The target was a post-transcriptional regulator from Enterococcus.

Target sequence: MKWWEKWYFGKSLRQKLSEFHGAGYEHVTIAELWEYCQWLWSKKKVQKKSEQRQLLQQVTPYDFFDYQQIQIRTHQESLQEMEDFSDLF

Starting antibody Fv, numbered sequentially along each chain: VH: EVQLVESGGGLVQPGGSLRLSCAASGFTFSDSFMNWVRQAPGKGLEWVGEIEIKLYDYTTHYAESVKGRFTISRDDSKNSLYLQMNSLKTEDTAVYYCARPWPPIGDDLTEEERMSPWGQGTTVTVSS VL: DIVMTQTPLSLSVTPGQPASISCKSSQSLQVSEDITLLNWVLQKPGQSPQRLIYEVSNRDSGVPDRFSGSGSGTDFTLKISRVEAEDVGVYYCMQLKDSITFGQGTKLEIK

This is the structural model for those sequences.
């Protein structure tokens, strides 16, 4: 996050993170939530920062964890690629 | 009531060191970015630096004029902000304030969140 | 650091007359199509600074409507349509795009 983004989105991110933690998802970090928000804004093609903040306020655990499953699969695929590369040594 | 009280100012020779403290009360200190700002005699305001919160790994930012010489730190358990000043120069002579920064926006903020309280300042004089 | 240049540095105004303060930045303060990170603050005698205007043109709560901000990119203006005695003090523009930088300040006095 850029310095001014921490100011602009910080309250909404902290409130949303607290909502997740209060619902039992205590392992979720601010960095993970921020990554999801950037992906969501890009996917929905929302460029105005005020609209991006409104969309952040509507984020749900279900949508977040669907994204997290995609990220976990991508990481596992990257590790498999590294293992294939290691066969050259 | 929100209060910020600076301490640790004094007279120091060029090349010396000094540590300023700021005691905070009346708000959730650990949730707030904190600033140091200074004002030289007869001059305008100059931002010195800022420290972020634990959520952002206490990242610090400095004005170019103090970078490499000054270090900002905080202790959230003591509601305290610090400024370590090393390699002091005569141009560092000023009243030093700790402050809660203004947010760059105003929408969706409560009256308290829009406030930027400042301390009364502590005087640092760098002179031979 | 982004350099902020204010003009004039001092202004003496007859009560009821308008005042205008210019602020120029060394870089654009626009960070998105809908956000420009420029504030105006007033330090009244013996007081800490108080914000007047945020995001170029938005008056803070309790700020009279005789204060208005305008500008874009690198050029910004604070206007007071009719100066009152309570408006005396030092006015600063400040940028919040990259670190924080104040202008030099403009001292407003009553003639």
């Amino acid at each position: 996050m850029k310095w001014w983004e921490k100011w602009y989105f910080g309250k909404s991110l902290r409130q949303k993170l607290s909502e997740f933690h209060g619902a039992g998802y205590e392992h979720v970090t601010i960095a993970e939530l921020w990554e999801y928000c950037q992906w969501l804004w890009s996917k929905k093609k929302v460029q105005k920062k005020s609209e991006q903040r409104q969309l952040l306020q509507q984020v749900t655990p279900y949508d977040f964890f669907d994204y997290q499953q995609i990220q976990i699969r991508t990481h596992q695929e990257s590790l498999q690629e590294m293992e294939d590369f290691s066969d050259l040594f | 009531e929100v209060q910020l009280v600076e301490s640790g100012g004094g007279l120091v020779q060029p090349g010396g060191s000094l540590r300023l403290s700021c005691a905070a009360s009346g708000f959730t200190f650990s949730d707030s970015f904190m600033n140091w700002v200074r004002q030289a005699p007869g001059k305008g305001l100059e931002w010195v630096g800022e420290i972020e919160i634990k959520l952002y790994d206490y990242t610090t930012h400095y004005a170019e004029s103090v970078k490499g010489r000054f270090t900002i730190s905080r202790d959230d358990s003591k509601n305290s902000l610090y400024l370590q000043m090393n390699s002091l120069k005569t141009e560092d002579t000023a009243v030093y304030y700790c402050a809660r920064p203004w947010p760059p926006i105003g929408d969706d903020l409560t009256e308290e969140e829009r406030m930027s309280p400042w301390g009364q300042g502590t005087t640092v004089t760098v002179s031979s | 650091d982004i350099v902020m240049t204010q003009t004039p540095l001092s202004l003496s105004v007859t009560p009821g007359q308008p005042a205008s303060i210019s602020c120029k930045s060394s870089q654009s303060l626009q960070v998105s199509e809908d956000i420009t990170l420029l504030n105006w603050v007033l330090q009244k005698p013996g007081q800490s600074p108080q914000r007047l205007i945020y995001e170029v043109s938005n008056r803070d709560s309790g700020v009279p409507d005789r204060f208005s901000g305008s500008g874009s990119g690198t050029d910004f203006t604070l206007k007071i349509s009719r100066v009152e005695a309570e408006d005396v003090g030092v006015y600063y523009c400040m940028q919040l795009k990259d670190s924080i930088t104040f202008g030099q300040g403009t001292k407003l006095e009553i003639k």

All structures and effects on binding below are a model's plausible predictions, and none was measured.

## Variant 1

VH F33Y with VH Y56D: predicted to be a worse binder than the starting design. VH Tyr33 kept phenylalanine's contacts with target Lys6 and Trp7, but VH Asp56 lost the packing that tyrosine had made against Lys6. Farther off, VH Ile105 left target Tyr8, and VH Asp107 lost its salt bridge to target Arg53. The start remained the working design.

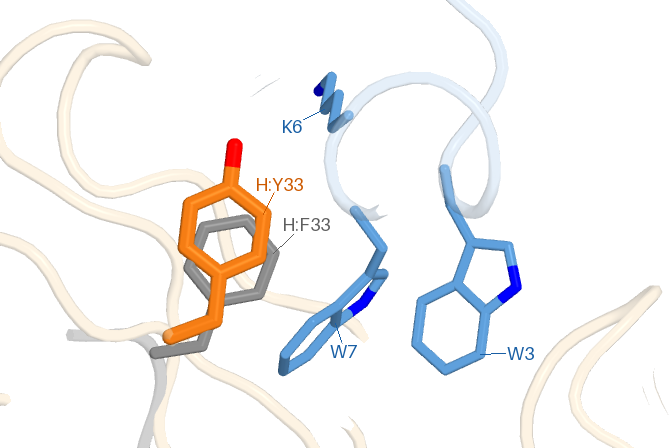
VH F33Y beside target Trp3, Lys6 and Trp7, with the old side chain gray, the new one orange and the target's residues blue. Dashes in these pictures mark polar contacts in a single prediction; the description keeps to bonds found in a majority of the models.

## Variant 2

When VH I105L and VL S99N were modeled, the complex was essentially unaffected. Leucine, similar in size and hydrophobicity to isoleucine, lay against the same target Tyr8. VL Asn99 only grazed target Trp3, as serine had. Neither edit was kept.

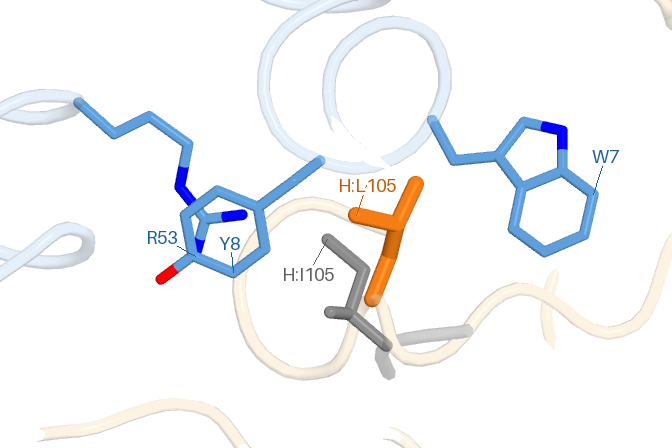
VH I105L with target Trp7, Tyr8 and Arg53.

## Variant 3

Carrying VH Y56D and VL L96N, the modeled complex appeared less stable than the working design. VL Asn96 settled against target Trp3 and Trp7, where leucine had only brushed Trp3 and Trp4. VH Asp56, however, scarcely reached target Lys6. Losing the ring, or placing a polar amide among tryptophans, may have outweighed the added contact. Both edits were dropped.

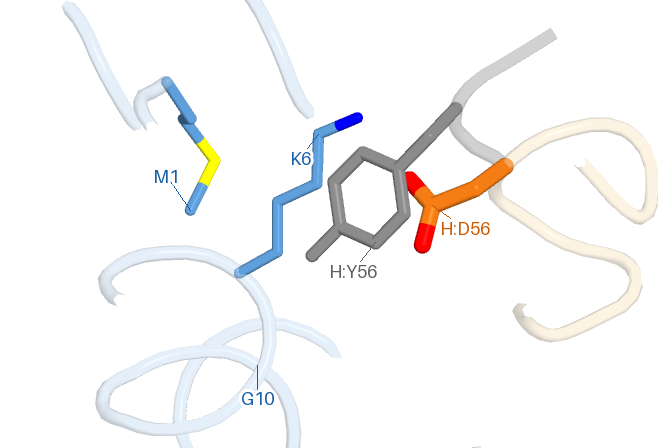
VH Y56D with target Met1, Lys6 and Gly10.

## Variant 4

For VH F33Y with VL V31I, computed binding was weaker. Unlike phenylalanine, VH Tyr33 missed target Trp7 and only skimmed Lys6 and Arg14. VH Pro103 also left Trp7, although VL Leu96 gained it. VL Ile31 kept valine's contact with target Trp4, so the added hydroxyl seemed the likelier problem. The working design stood.

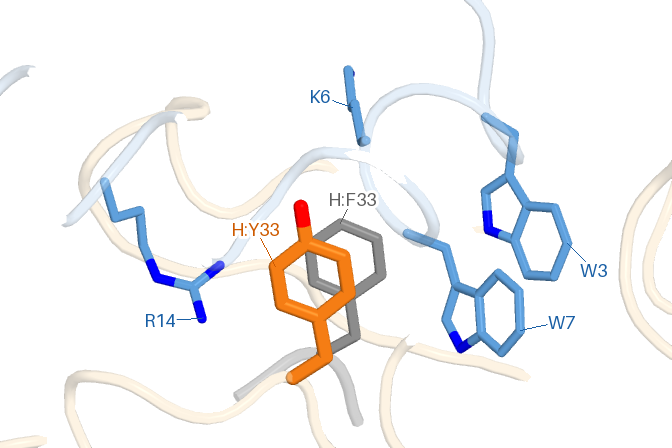
VH F33Y with target Trp3, Lys6, Trp7 and Arg14.

## Variant 5

Introducing VH Y56D and VH E113Y was predicted to weaken binding. VH Tyr113 still lay along target Lys11 but could not replace glutamate's salt bridge, and VH Asp56 nearly lost target Lys6. The backbone hydrogen bond from VH Asp108 to Lys11 also disappeared. Either edit could have been costly, and neither was retained.

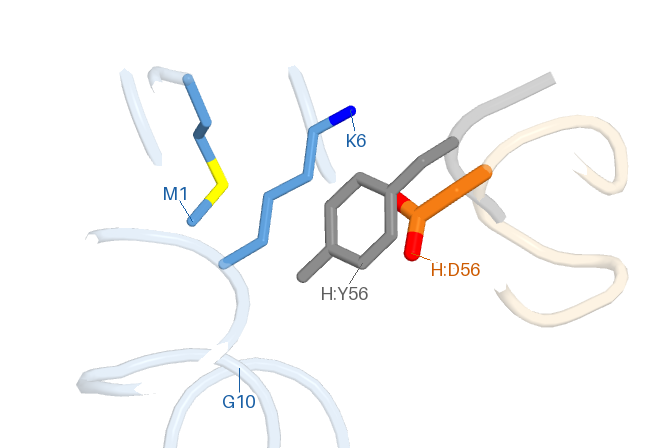
VH Y56D near target Met1, Lys6 and Gly10.

## Variant 6

VH T59G with VH I105F: probably a neutral change, according to the prediction. The larger VH Phe105 reached target Trp7 as well as the Tyr8 that isoleucine had touched, without evident benefit to the pair. VH position 59 had no lasting target contact before or after. The working design was unchanged.

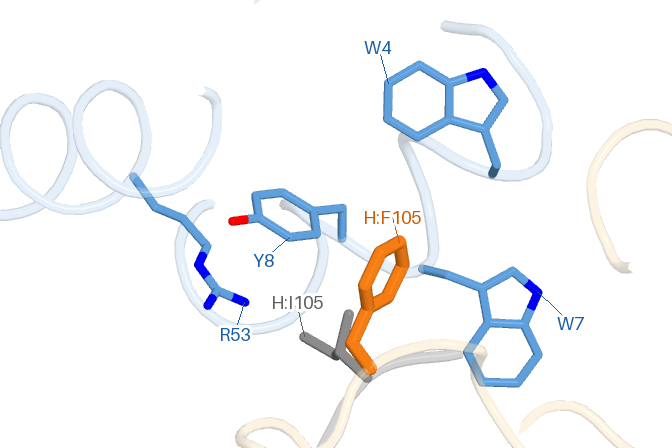
VH I105F with target Trp4, Trp7, Tyr8 and Arg53.

## Variant 7

When VH P104M and VL E33W were modeled, stability stayed about the same. VH Met104 added target Tyr8 to proline's contact with Trp7. VL Trp33 rested on target Gln47 and Lys48, where glutamate had hardly reached Gln47. VH Asp108 lost its salt bridge to target Arg53, perhaps offsetting the extra packing. Both edits were set aside.

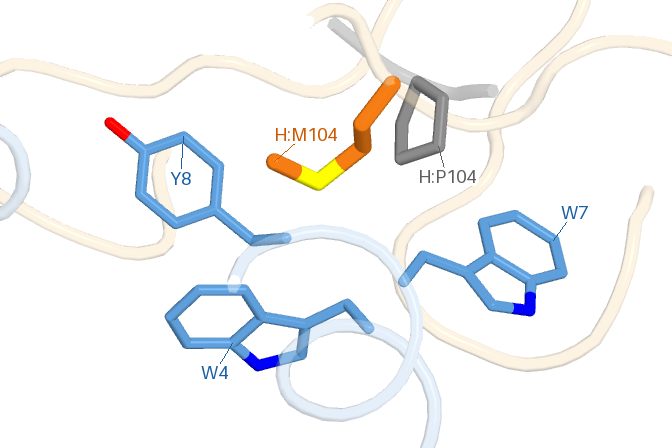
VH P104M with target Trp4, Trp7 and Tyr8.

## Variant 8

With VH P103M and VL V31I, the predicted complex appeared as stable as the working design. VH Met103 preserved the contact with target Trp7, and VL Ile31 that with target Trp4. Elsewhere, VH Asp31 gained a salt bridge to target Arg14 while VH Asp107 lost its bridge to target Arg53. Neither edit was kept, but tolerance of V31I here added to the suspicion of F33Y in variant 4.

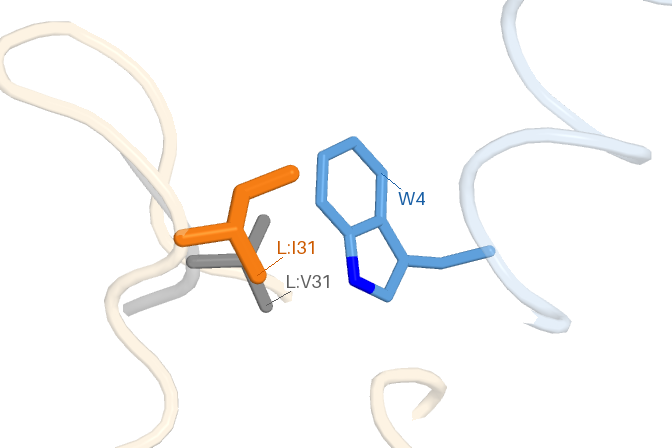
VL V31I with target Trp4.

## Variant 9

The computation for VH F33Y and VL I100P gave weaker binding. VH Tyr33 held target Trp7 but lost Lys6, and VH Glu52 also stopped packing against that lysine. VL Pro100 met target Trp3 as isoleucine had. Poorer packing around Lys6 was a plausible cause, though proline could also have strained its loop. Both edits were discarded.

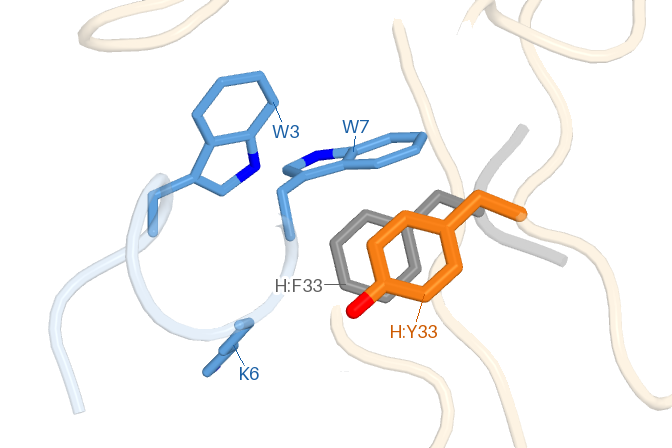
VH F33Y near target Trp3, Lys6 and Trp7.

## Variant 10

If VH P103T and VL I35V were introduced, binding was expected to stay about the same. Threonine gave up most of proline's contact with target Trp7, but VH Ile105 picked up that ring, possibly compensating. The smaller VL Val35 still reached target Tyr8 and Lys49. Neither edit went forward.

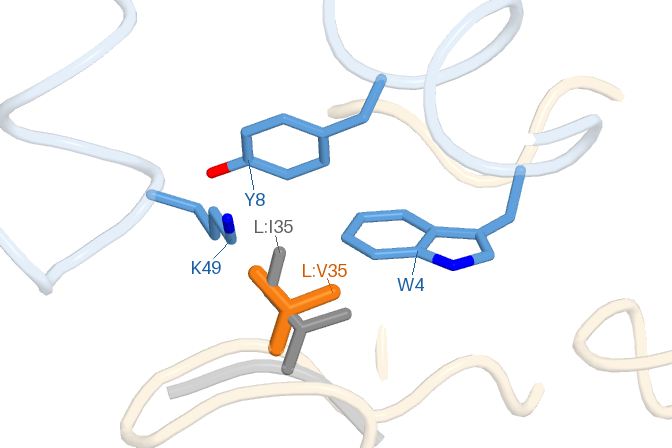
VL I35V with target Trp4, Tyr8 and Lys49.

## Variant 11

VH E52R with VL E33Q: predicted to be a far worse binder. The variant could not be placed reliably on the target, so its contacts were unknown. VH Glu52 had formed a salt bridge with target Lys6, whereas VL Glu33 had only grazed target Gln47. Putting a positive charge beside the lysine was therefore the likelier cause. The pair was rejected.

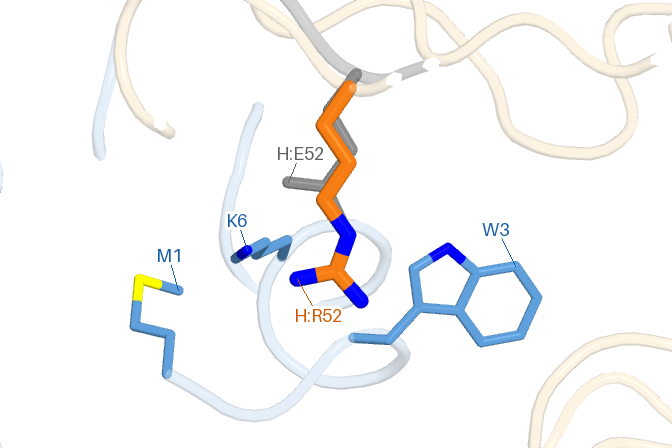
VH E52R, laid onto the working design's pose, with target Met1, Trp3 and Lys6.

## Variant 12

When VH Y56D and VL D34F were modeled, the complex was destabilized. VL Asp34 had hydrogen-bonded to the backbone of target Lys49 and Ser50 and to the Ser50 side chain. Phenylalanine, unable to accept those bonds, lay against target Gln47 and Lys48. VH Asp56 kept contact with target Lys6 this time, but either edit could have contributed. Both were dropped.

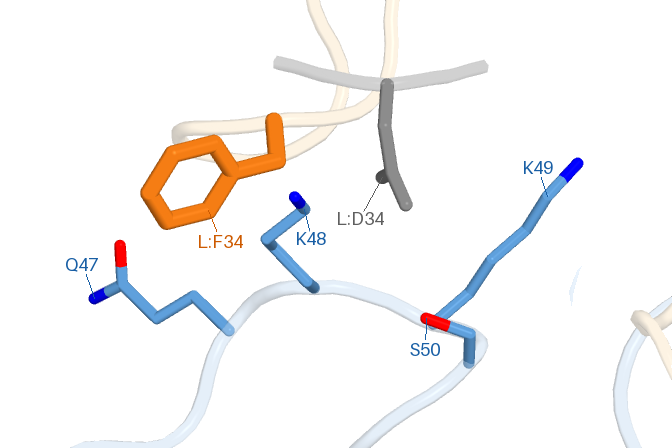
VL D34F with target Gln47, Lys48, Lys49 and Ser50.

## Variant 13

Carrying VH E50I and VH Y56F, the modeled complex appeared more stable than the working design. VH Ile50 gave up glutamate's hydrogen bond to target Trp3 but still packed against Trp3 and Trp7, whose rings may have preferred an uncharged neighbor. VH Phe56 covered target Met1 and Gly10 in addition to the Lys6 that tyrosine had met. The contributions could not be separated, and both edits entered the working design.

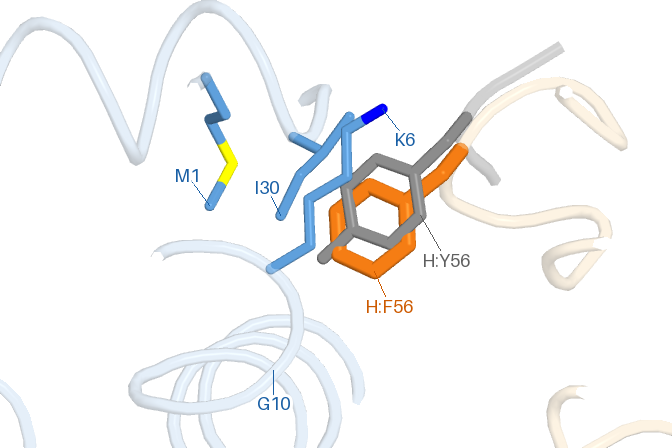
VH Y56F with target Met1, Lys6, Gly10 and Ile30.

## Variant 14

For VH F56D with VL I100M, computed binding was weaker than in the new working design. VH Phe56 had covered target Met1, Lys6 and Gly10, and VL Ile100 had rested on target Trp3. Neither replacement held a consistent target contact, so lost packing at either site could explain the result. Neither was adopted.

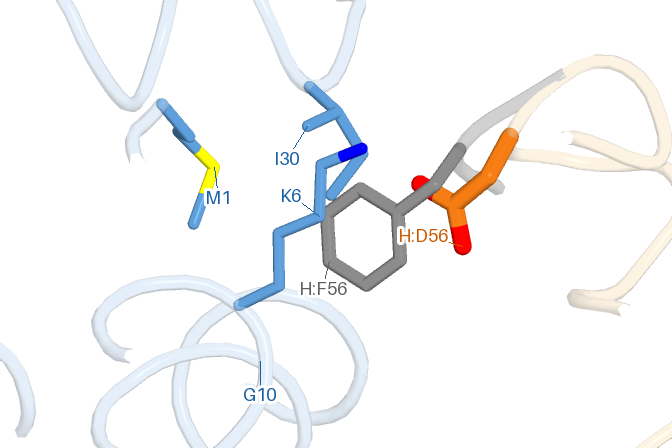
VH F56D with target Met1, Lys6, Gly10 and Ile30.

## Variant 15

Introducing VH L55E and VL S99T was expected to weaken binding. VH Glu55 kept leucine's contacts with target Arg14 and Ile30 and even added a salt bridge to Arg14. VL Thr99, however, lost the backbone hydrogen bond that serine made to target Trp3 in the working design. That loss, or the cost of stripping water from a carboxylate beside Ile30, may have outweighed the bridge. Both edits were left out.

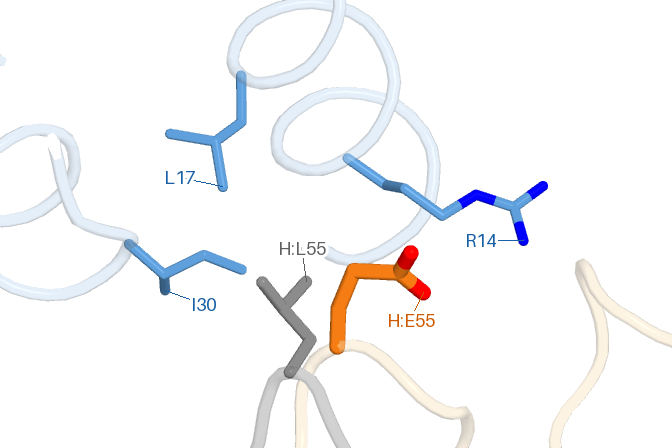
VH L55E with target Arg14, Leu17 and Ile30.

## Variant 16

VH D31I with VL I35L: probably a better binder, as modeled. VH Ile31 lay against target Arg14 like aspartate before it, perhaps suiting the arginine's hydrocarbon stem. VL Leu35 kept target Tyr8 and Lys49 and also reached Trp4. In CDR-H3, VH Trp102 and Ile105 gained backbone hydrogen bonds to target Trp7 and Arg53, respectively, while VH Pro104 replaced Ile105 against Tyr8. Neither edit was tested alone, and both joined the working design.

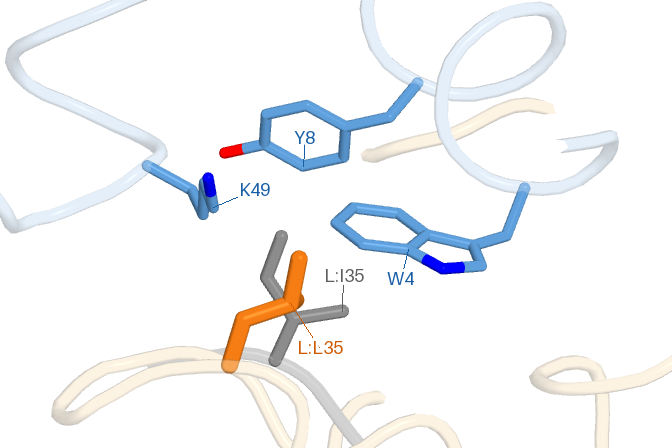
VL I35L with target Trp4, Tyr8 and Lys49.

## Variant 17

When VH I31W and VL I100Y were modeled, the complex lost stability. VH Trp31 stayed on target Arg14, but VL Tyr100 lost isoleucine's contact with target Trp3, suggesting a poorer fit. VH Ile105 also exchanged its backbone hydrogen bond to target Arg53 for packing against Arg53 and Tyr8. The working design stayed as it was.

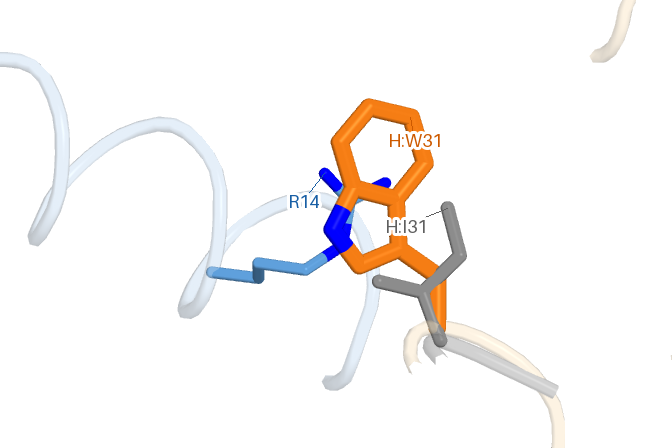
VH I31W with target Arg14.

## Variant 18

With VH F56I and VL I100V, the predicted complex appeared far less stable than the working design. VH Ile56 kept target Lys6 and Ile30 but lost the ring's reach to Met1 and Gly10. VL Val100 still touched target Trp3. The backbone hydrogen bonds from VH Trp102 and Ile105 also vanished, so the large drop may have reflected changes beyond the edited sites. Neither edit was kept.

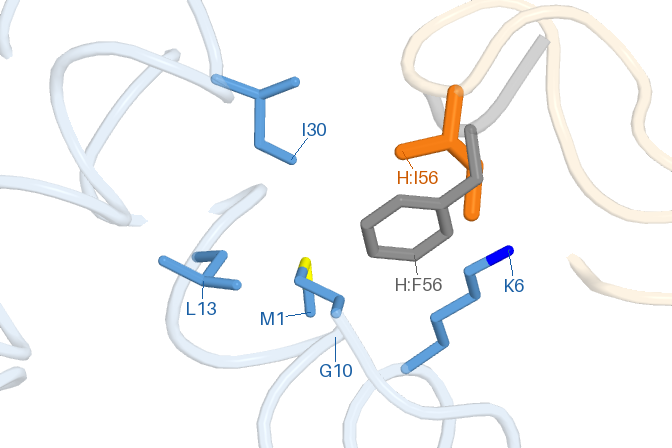
VH F56I with target Met1, Lys6, Gly10, Leu13 and Ile30.

## The resulting design

The best design overall was variant 16, carrying VH D31I, E50I and Y56F and VL I35L. It was predicted to bind far better than the start, with a confidently modeled interface.

Final sequence: VH: EVQLVESGGGLVQPGGSLRLSCAASGFTFSISFMNWVRQAPGKGLEWVGIIEIKLFDYTTHYAESVKGRFTISRDDSKNSLYLQMNSLKTEDTAVYYCARPWPPIGDDLTEEERMSPWGQGTTVTVSS VL: DIVMTQTPLSLSVTPGQPASISCKSSQSLQVSEDLTLLNWVLQKPGQSPQRLIYEVSNRDSGVPDRFSGSGSGTDFTLKISRVEAEDVGVYYCMQLKDSITFGQGTKLEIK

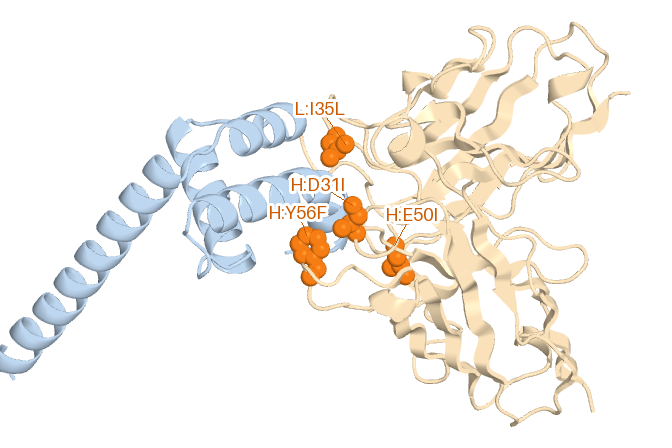
The whole final complex, with the target pale blue, the binder pale orange and the side chains that differ from the start as orange spheres.

## What the predictions favored

The predictions favored largely nonpolar cover for target Trp3, Trp4, Trp7 and Tyr8, supplied by VH Phe33, Ile50 and Pro104 and VL Val31, Leu35, Leu37, Leu96 and Ile100. They also favored phenylalanine at VH 56, across target Met1, Lys6, Gly10 and Ile30, and aliphatic side chains at VH 31 and 55 beside target Arg14.

The favored polar contacts were VH Glu52 with target Lys6, VH Glu113 with target Lys11, and VL Asp34 accepting hydrogen bonds from target Lys49 and Ser50. VH positions 103 to 105 tolerated the replacements tried, without predicted gain.

Because every edit came in a pair, the warnings for single positions remained inferences. The predictions argued against tyrosine at VH 33, losing the ring at VH 56, replacing VL Ile100, and trading the acids at VH 113 or VL 34 for aromatics. The largest predicted losses came with arginine at VH 52, and with smaller side chains at VH 56 and VL 100 together.